User: Which surface of the target does this minibinder cover? The target is a fibronectin type-III domain of human myomesin-3.

Target sequence: PPTNVHASEIREAYVVLAWEEPSPRDRAPLTYSLEKSVIGSGTWEAISSESPVRSPRFAVLDLEKKKSYVFRVRAMNQYGLSDPSEPSEPIALRGP

Starting binder sequence: MLRMLHMMLRGYLRRNPEPDRFNMFDDRLYRLLARIRKAFKRYARNNPAALRRFHQIFNQVMGAMSPREMHNKAVELADHIERVLQ

This is the structural model for those sequences.
């Protein structure tokens, strides 16, 4: 699974997530599946489920200002989805 | 709504024409892109091929690793929207 899921940029309208790719032993192309969870909700929602993510970076839109989130990432290859990463640290949009 | 937002995106790209100097962290652009995604989904709700292509390009913008990449993909997004509009 991917590692070190974190916010590389936190702004008022979006957060840029970054993570480290799994081991490069397999040179197979990877895509990623991202999920978010509102802290306290106990549920995970898919982000970008309409199309796979192909880089270890993604700008996340549509977060609520009053909520804190954790994120997790799964890698996908020709054999299927990995287990999810460890969740990120808590992340919230930047206040004004 | 989609036609207006498309014009706003074209205007943004015209004002920011240098791929290597494209600002990957402009809050105004990201707010515009969020509005575009919502409007496109509504406009093309009965056109699954257009929606799939839109989301493919949109996620490439969101995952761009360089200013040039983000600029190039934003142009592709604007071109796709234009084709769907006519």
């Amino acid at each position: 699974p991917p590692t070190n899921v974190h916010a590389s940029e936190i702004r008022e309208a979006y957060v840029v997530l970054a993570w480290e790719e799994p081991s490069p032993r397999d040179r197979a192309p990877l895509t990623y599946s991202l999920e978010k969870s509102v802290i306290g909700s106990g549920t995970w929602e898919a982000i970008s489920s309409e199309s796979p993510v192909r880089s270890p970076r993604f700008a996340v839109l549509d977060l609520e200002k009053k909520k804190s989130y954790v994120f997790r990432v799964r890698a996908m290859n020709q054999y299927g989805l990995s287990d999810p990463s460890e969740p990120s640290e808590p992340i919230a949009l930047r206040g004004p | 709504m989609l036609r207006m937002l498309h014009m706003m995106l074209r205007g943004y790209l015209r004002r920011n024409p240098e791929p290597d100097r494209f600002n990957m962290f402009d809050d105004r652009l990201y707010r515009l892109l969020a509005r575009i995604r919502k409007a496109f989904k509504r406009y093309a709700r009965n056109n699954p091929a257009a929606l799939r292509r839109f989301h493919q390009i949109f996620n490439q913008v969101m995952g761009a690793m360089s200013p040039r990449e983000m600029h190039n993909k934003a142009v592709e997004l604007a071109d796709h929207i234009e084709r769907v509009l006519q």

Advisor: It covers the strands and loops running from E9 to Y14 and from about E50 to D62. There the target's Y14, F58, A59 and L61 offer hydrophobic surface among charged residues such as R11, E12 and D62. All structures and changes in binding described here are computed predictions, not measurements.

User: Binder H55 rests against target E50, and binder M65 against target S55, P56 and R57. Is the interaction likely to be reinforced by H55R/M65K?

Advisor: No, it is predicted to be undermined, so the start remains the incumbent, the best design so far. The variant cannot be placed reliably. A charged lysine may replace methionine's packing poorly, but either mutation could be responsible.

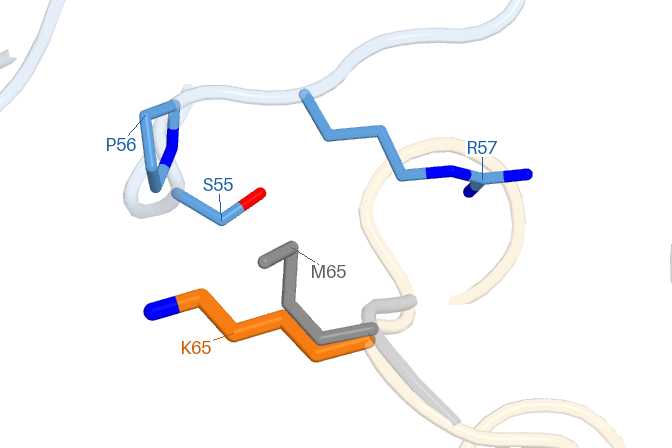
M65K laid onto the earlier pose, with the old side chain gray, the new one orange, and target S55, P56 and R57 blue. These views use one predicted model apiece and draw its polar contacts as dashes; some don't hold up in repeat predictions, and the text doesn't count them.

User: R37D/M65D changes that methionine along with binder R37, which forms a salt bridge with target D62. Does it bind more poorly, as my colleague thinks?

Advisor: Yes, the prediction agrees with your colleague. No dependable pose emerges, though aspartate at 37 would plausibly repel D62, and at 65 it would give up hydrophobic packing.

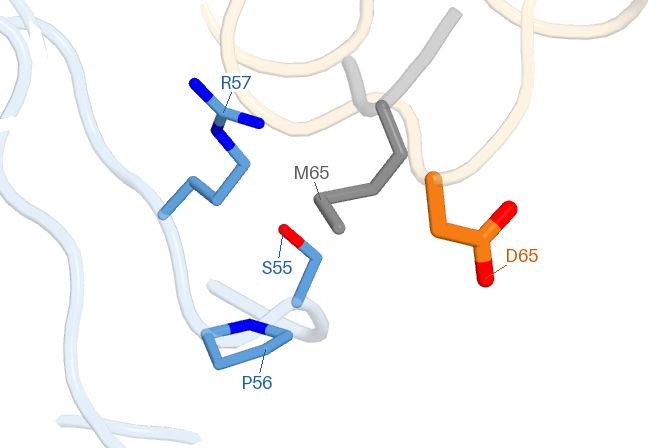
M65D with target S55, P56 and R57.

User: Binder F25 lies against target E9, while its backbone hydrogen-bonds to R11 and Y14. Binder N59 bonds to the target's S51 backbone and touches target F58. How would F25Y/N59I fare?

Advisor: Worse than the incumbent, by prediction, and its placement is uncertain. Isoleucine cannot supply asparagine's side-chain hydrogen bond, which may matter, but the tyrosine could also contribute.

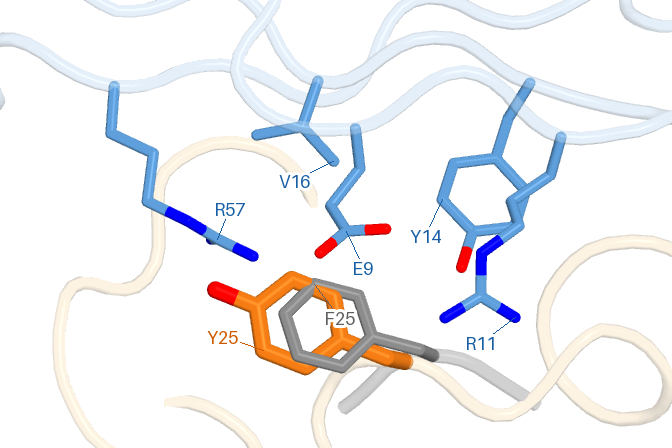
F25Y with target E9, R11, Y14, V16 and R57.

User: H55N/G63S alters the histidine beside target E50 and a binder glycine whose backbone bonds to target S55. Is this variant worse at binding?

Advisor: No, it is computed to be about equivalent, and the incumbent stays. N55 still touches E50 and adds a hydrogen bond to it, while S63 preserves the backbone bond. Both positions seem to tolerate these modest polar replacements.

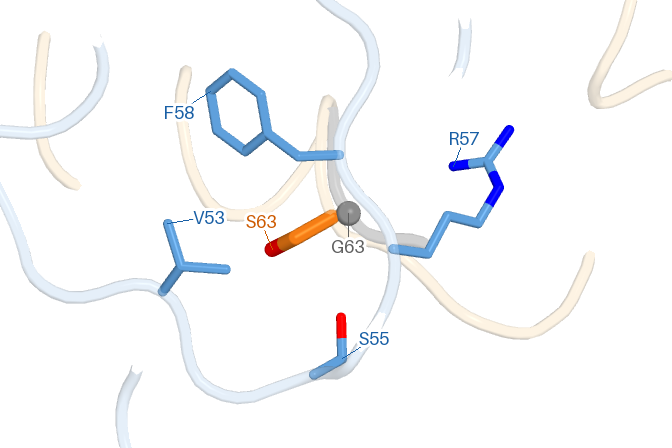
G63S with target V53, S55, R57 and F58.

User: Suppose the incumbent acquires F25S/D27E, replacing the ring against target E9 and the aspartate paired with target R11. Which way would binding move?

Advisor: Upward, the prediction says, making this the new incumbent. S25 keeps its backbone bonds and hydrogen-bonds to E9. E27, in helix 2, pairs with R11, bonds to the backbone of E12 and A13, and packs along E12 through Y14. Serine's polarity and glutamate's reach may outweigh the like charge of nearby E12, though their contributions cannot be separated.

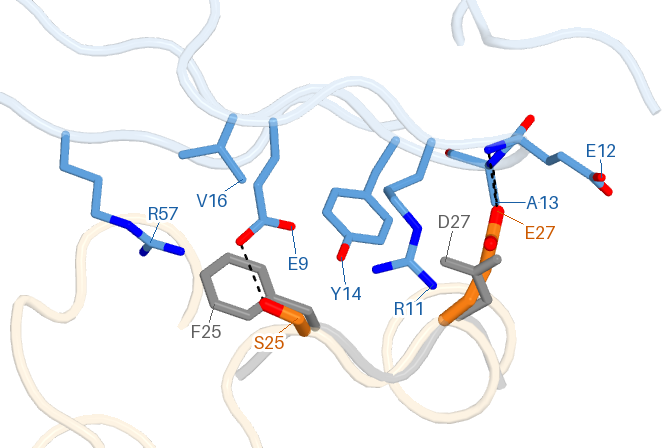
F25S/D27E with target E9, R11, E12, A13 and Y14.

User: Binder K38 and Q60 have no lasting contact with the target. Is K38R/Q60D likely to reinforce the interaction?

Advisor: Yes, it is predicted to, and both mutations join the incumbent. R38 forms a salt bridge with target D62, and D60 with target R54. Matching these charges probably helps, even though binder K73 now lies near the similarly charged R54.

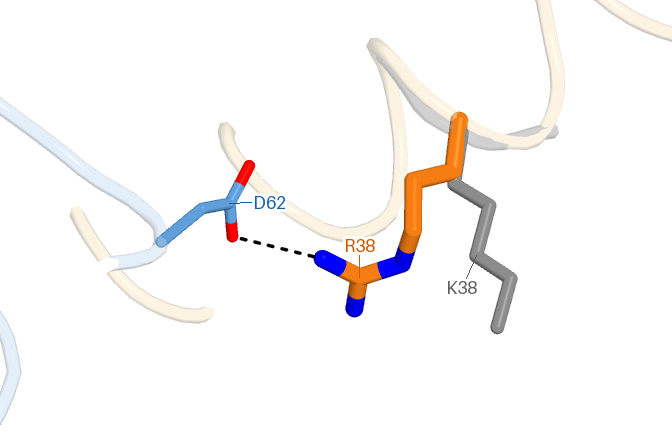
K38R with target D62.

User: Binder Y30 lies across target Y14, A59 and L61. My colleague expects Y30T to bind more poorly. What is your opinion?

Advisor: Predicted binding is far weaker, so your colleague's view holds. No reliable arrangement is found. Threonine is probably too short to cover the hydrophobic patch that the ring spans.

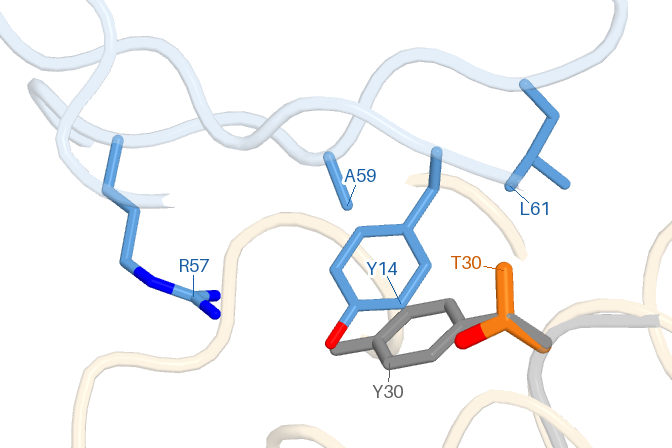
Y30T laid onto the earlier pose, with target Y14, R57, A59 and L61.

User: Binder R31 pairs with target E12 and touches A13. Were the binder to carry R31H, how would it fare?

Advisor: It is expected to fare worse than the incumbent. H31 still touches A13, but the salt bridge disappears, as does binder E27's packing against E12. Shorter and mostly neutral, histidine seems a poor partner for that glutamate.

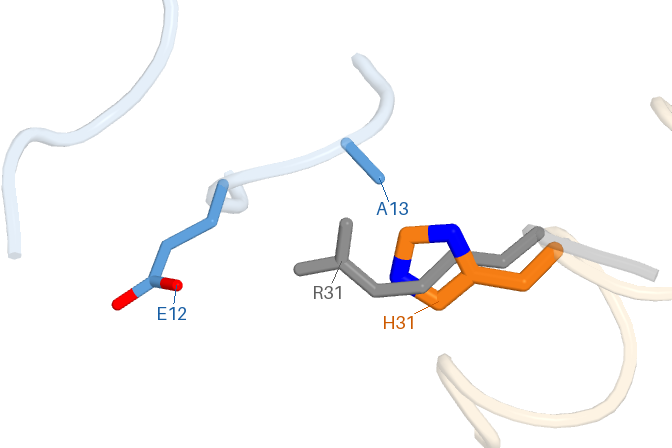
R31H with target E12 and A13.

User: Binder M24 only grazes target Y14 and R57, and the binder's own F58 leans on target L61. Is M24D/F58I worse at binding?

Advisor: Yes, far worse in the prediction. D24 gains a salt bridge with target R11, but I58 makes no steady contact. Binder S25 loses its backbone bond to R11, and binder M62 loses both its backbone bond to R57 and its packing against A59. The new charge pair apparently cannot offset this wider loosening.

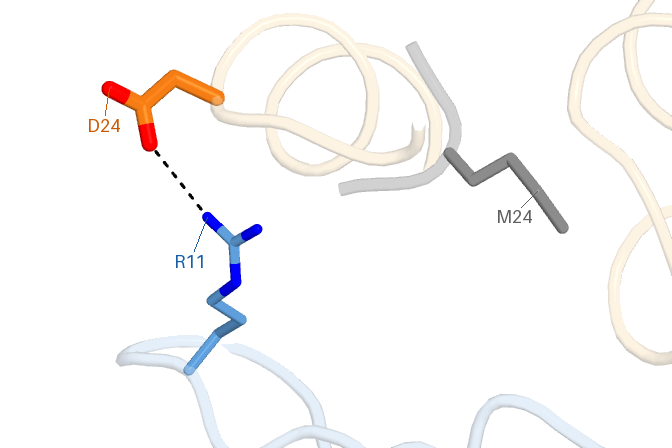
M24D with target R11, the old binder laid onto the new pose.

User: Binder E27 lies along target E12, A13 and Y14, while binder Q56 just brushes target S51. If the incumbent acquires E27D/Q56E, where does binding go?

Advisor: Probably nowhere: it is modelled as about level, so neither mutation is kept. D27 pairs with R11 and remains near E12, but lacks glutamate's packing and bonds to the target backbone. E56 stays marginal, and binder R37 gains a hydrogen bond to target S48. This step cautions against crediting the earlier F25S/D27E gain to glutamate alone.

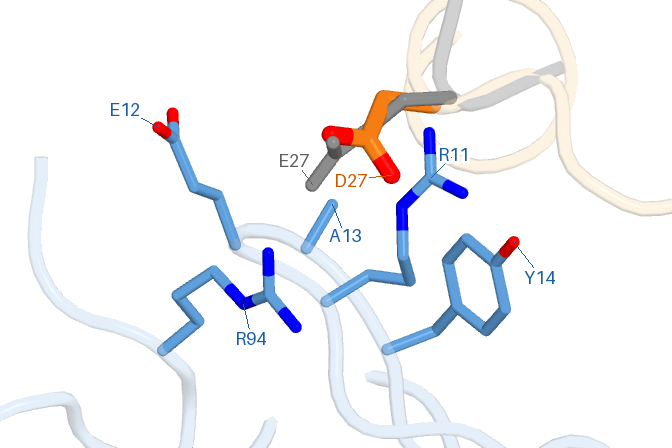
E27D with target R11, E12, A13 and Y14.

User: M1, at the binder's N-terminus, has no steady target contact. Is M1S likely to reinforce the interaction?

Advisor: Yes, computed binding improves, and M1S is carried forward. Serine has no steady contact either, so the contacts do not explain the gain.

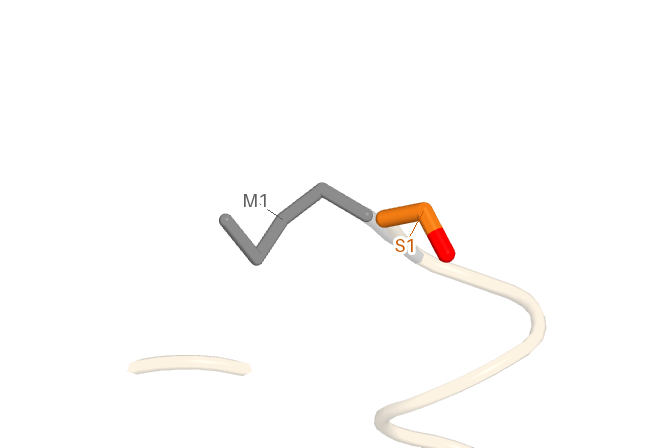
M1S, with no target residue close enough to draw.

User: N59W/M65G replaces the asparagine bonded to the target's S51 backbone and the methionine covering target S55 through R57. Is my colleague justified in expecting poorer binding?

Advisor: Yes, the predicted loss is large. W59 settles against target S48 and E50, hydrogen-bonding to the latter, and G65 makes a backbone bond to S55. Other contacts shift: binder M24 and Y30 engage R57, while D60 trades its R54 salt bridge for a bond to S51. Binder G63 loses its S55 bond, and E27 its packing against E12. Adding bulk at one site while removing it at another may reseat the binder unfavorably.

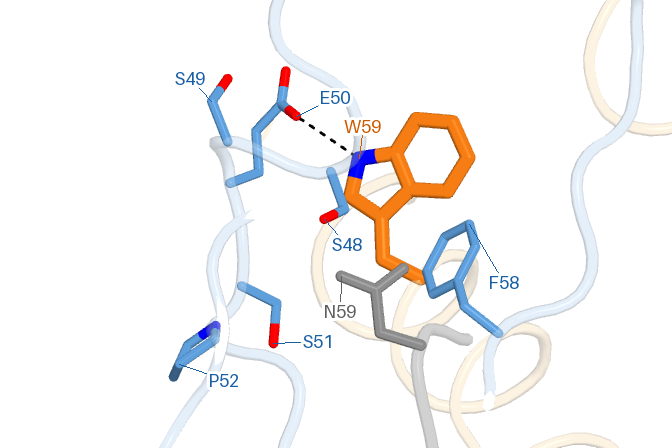
N59W with target S48, E50, S51 and F58.

User: How would M24D/N59L fare? It changes the methionine skimming target Y14 and R57, and the asparagine contacting target S51 and F58.

Advisor: Far worse than the incumbent, by prediction. L59 touches S51 and F58 without the hydrogen bond. D24 again pairs with R11, and binder F22 meets target R57, but binder S25 loses its bonds to E9, R11 and Y14. Both M24D variants disturb S25, suggesting that aspartate pulls this loop out of position, although neither isolates it.

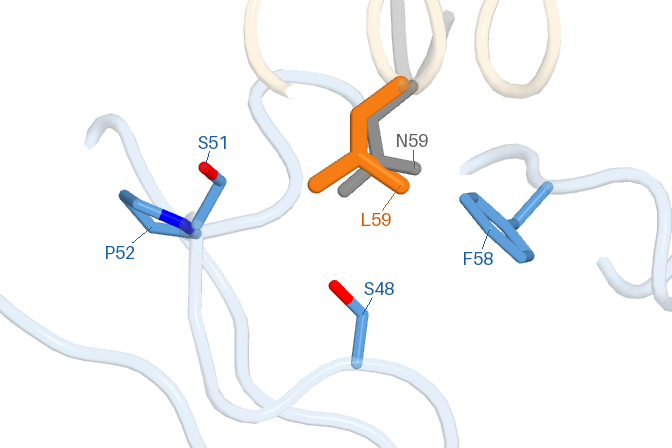
N59L with target S48, S51, P52 and F58.

User: Binder A34 lightly touches target L61 and D62, and the backbone of binder A64 bonds to target R57. Is A34W/A64W worse at binding?

Advisor: Yes, it is computed to be much worse, with no trustworthy pose. One or both sites probably lack room for tryptophan.

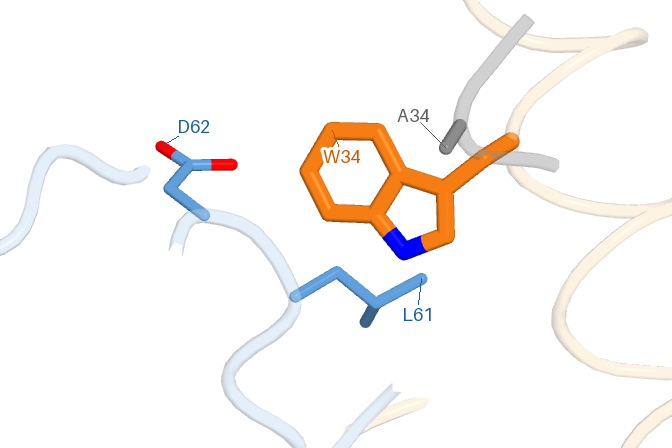
A34W with target L61 and D62.

User: If Y30Q replaces the binder's ring over target Y14, A59 and L61, which direction would binding move?

Advisor: Sharply downward, according to the prediction, and the binder has no clear placement. Glutamine is longer than threonine yet also does badly, suggesting that this patch needs the ring's broad hydrophobic face.

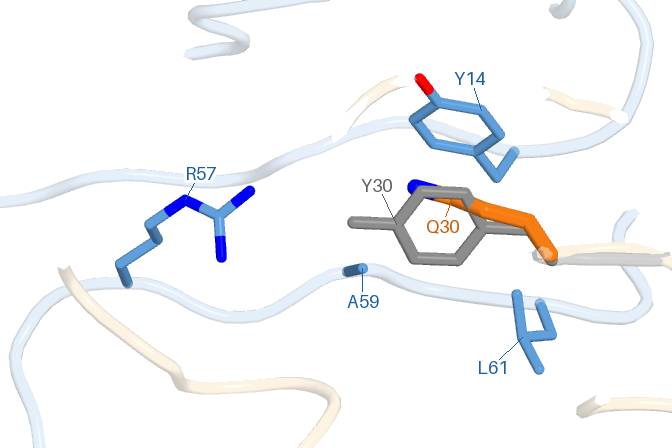
Y30Q laid onto the earlier pose, with target Y14, R57, A59 and L61.

User: Binder D26, in the loop before helix 2, makes only glancing contact with target Y14. Is D26V likely to reinforce the interaction?

Advisor: No, it is predicted to undermine it severely. V26 still grazes Y14, but neighboring S25 loses its bonds to target E9, R11 and Y14. Aspartate may support a loop shape that branched, nonpolar valine does not.

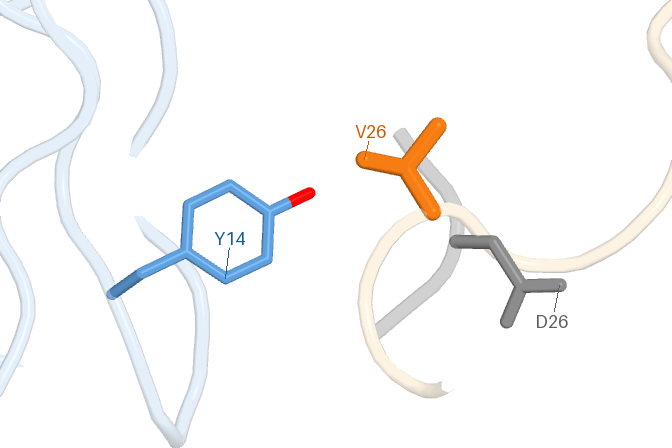
D26V with target Y14.

User: Which design ranks highest overall?

Advisor: The one carrying M1S/F25S/D27E/K38R/Q60D. It is predicted to bind far better than the start, with a confidently modelled interface.

Its sequence is: SLRMLHMMLRGYLRRNPEPDRFNMSDERLYRLLARIRRAFKRYARNNPAALRRFHQIFNDVMGAMSPREMHNKAVELADHIERVLQ

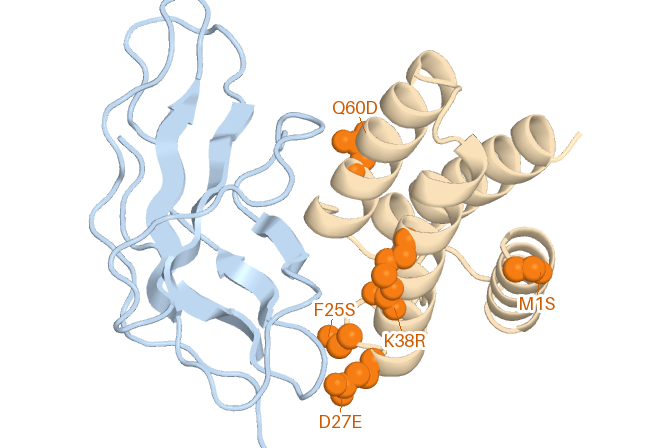
The whole final complex, with the target pale blue, the binder pale orange, and side chains that differ from the start as orange spheres.

User: What does this target want from a binder?

Advisor: The predictions favor a hydrophobic center surrounded by matched charges. The clearest preference is for binder Y30's ring over target Y14, A59 and L61. Binder F58, M62 and M65 extend the packing, and M62 also bonds backbone to backbone with target A59, though none of them is changed alone.

Around that center, the favored design pairs arginine at binder position 31 with target E12, and arginines at 37 and 38 with target D62. It places acidic side chains at 27 and 60 opposite target R11 and R54. It also holds serine at 25 and aspartate at 26, in the loop bonded to target E9, R11 and Y14, and asparagine at 59 against the target's S51 backbone. Serine at 1 is favored for no evident structural reason.

The predictions argue against trading the ring at 30 for a smaller polar side chain, or putting histidine at 31 or valine at 26. Less directly, paired mutations warn against aspartate at 24 or 37, tryptophan at 34 or 64, hydrophobic replacements at 59, and giving up binder F58 or M65. Even a new salt bridge can accompany weaker predicted binding when the surrounding contacts come loose.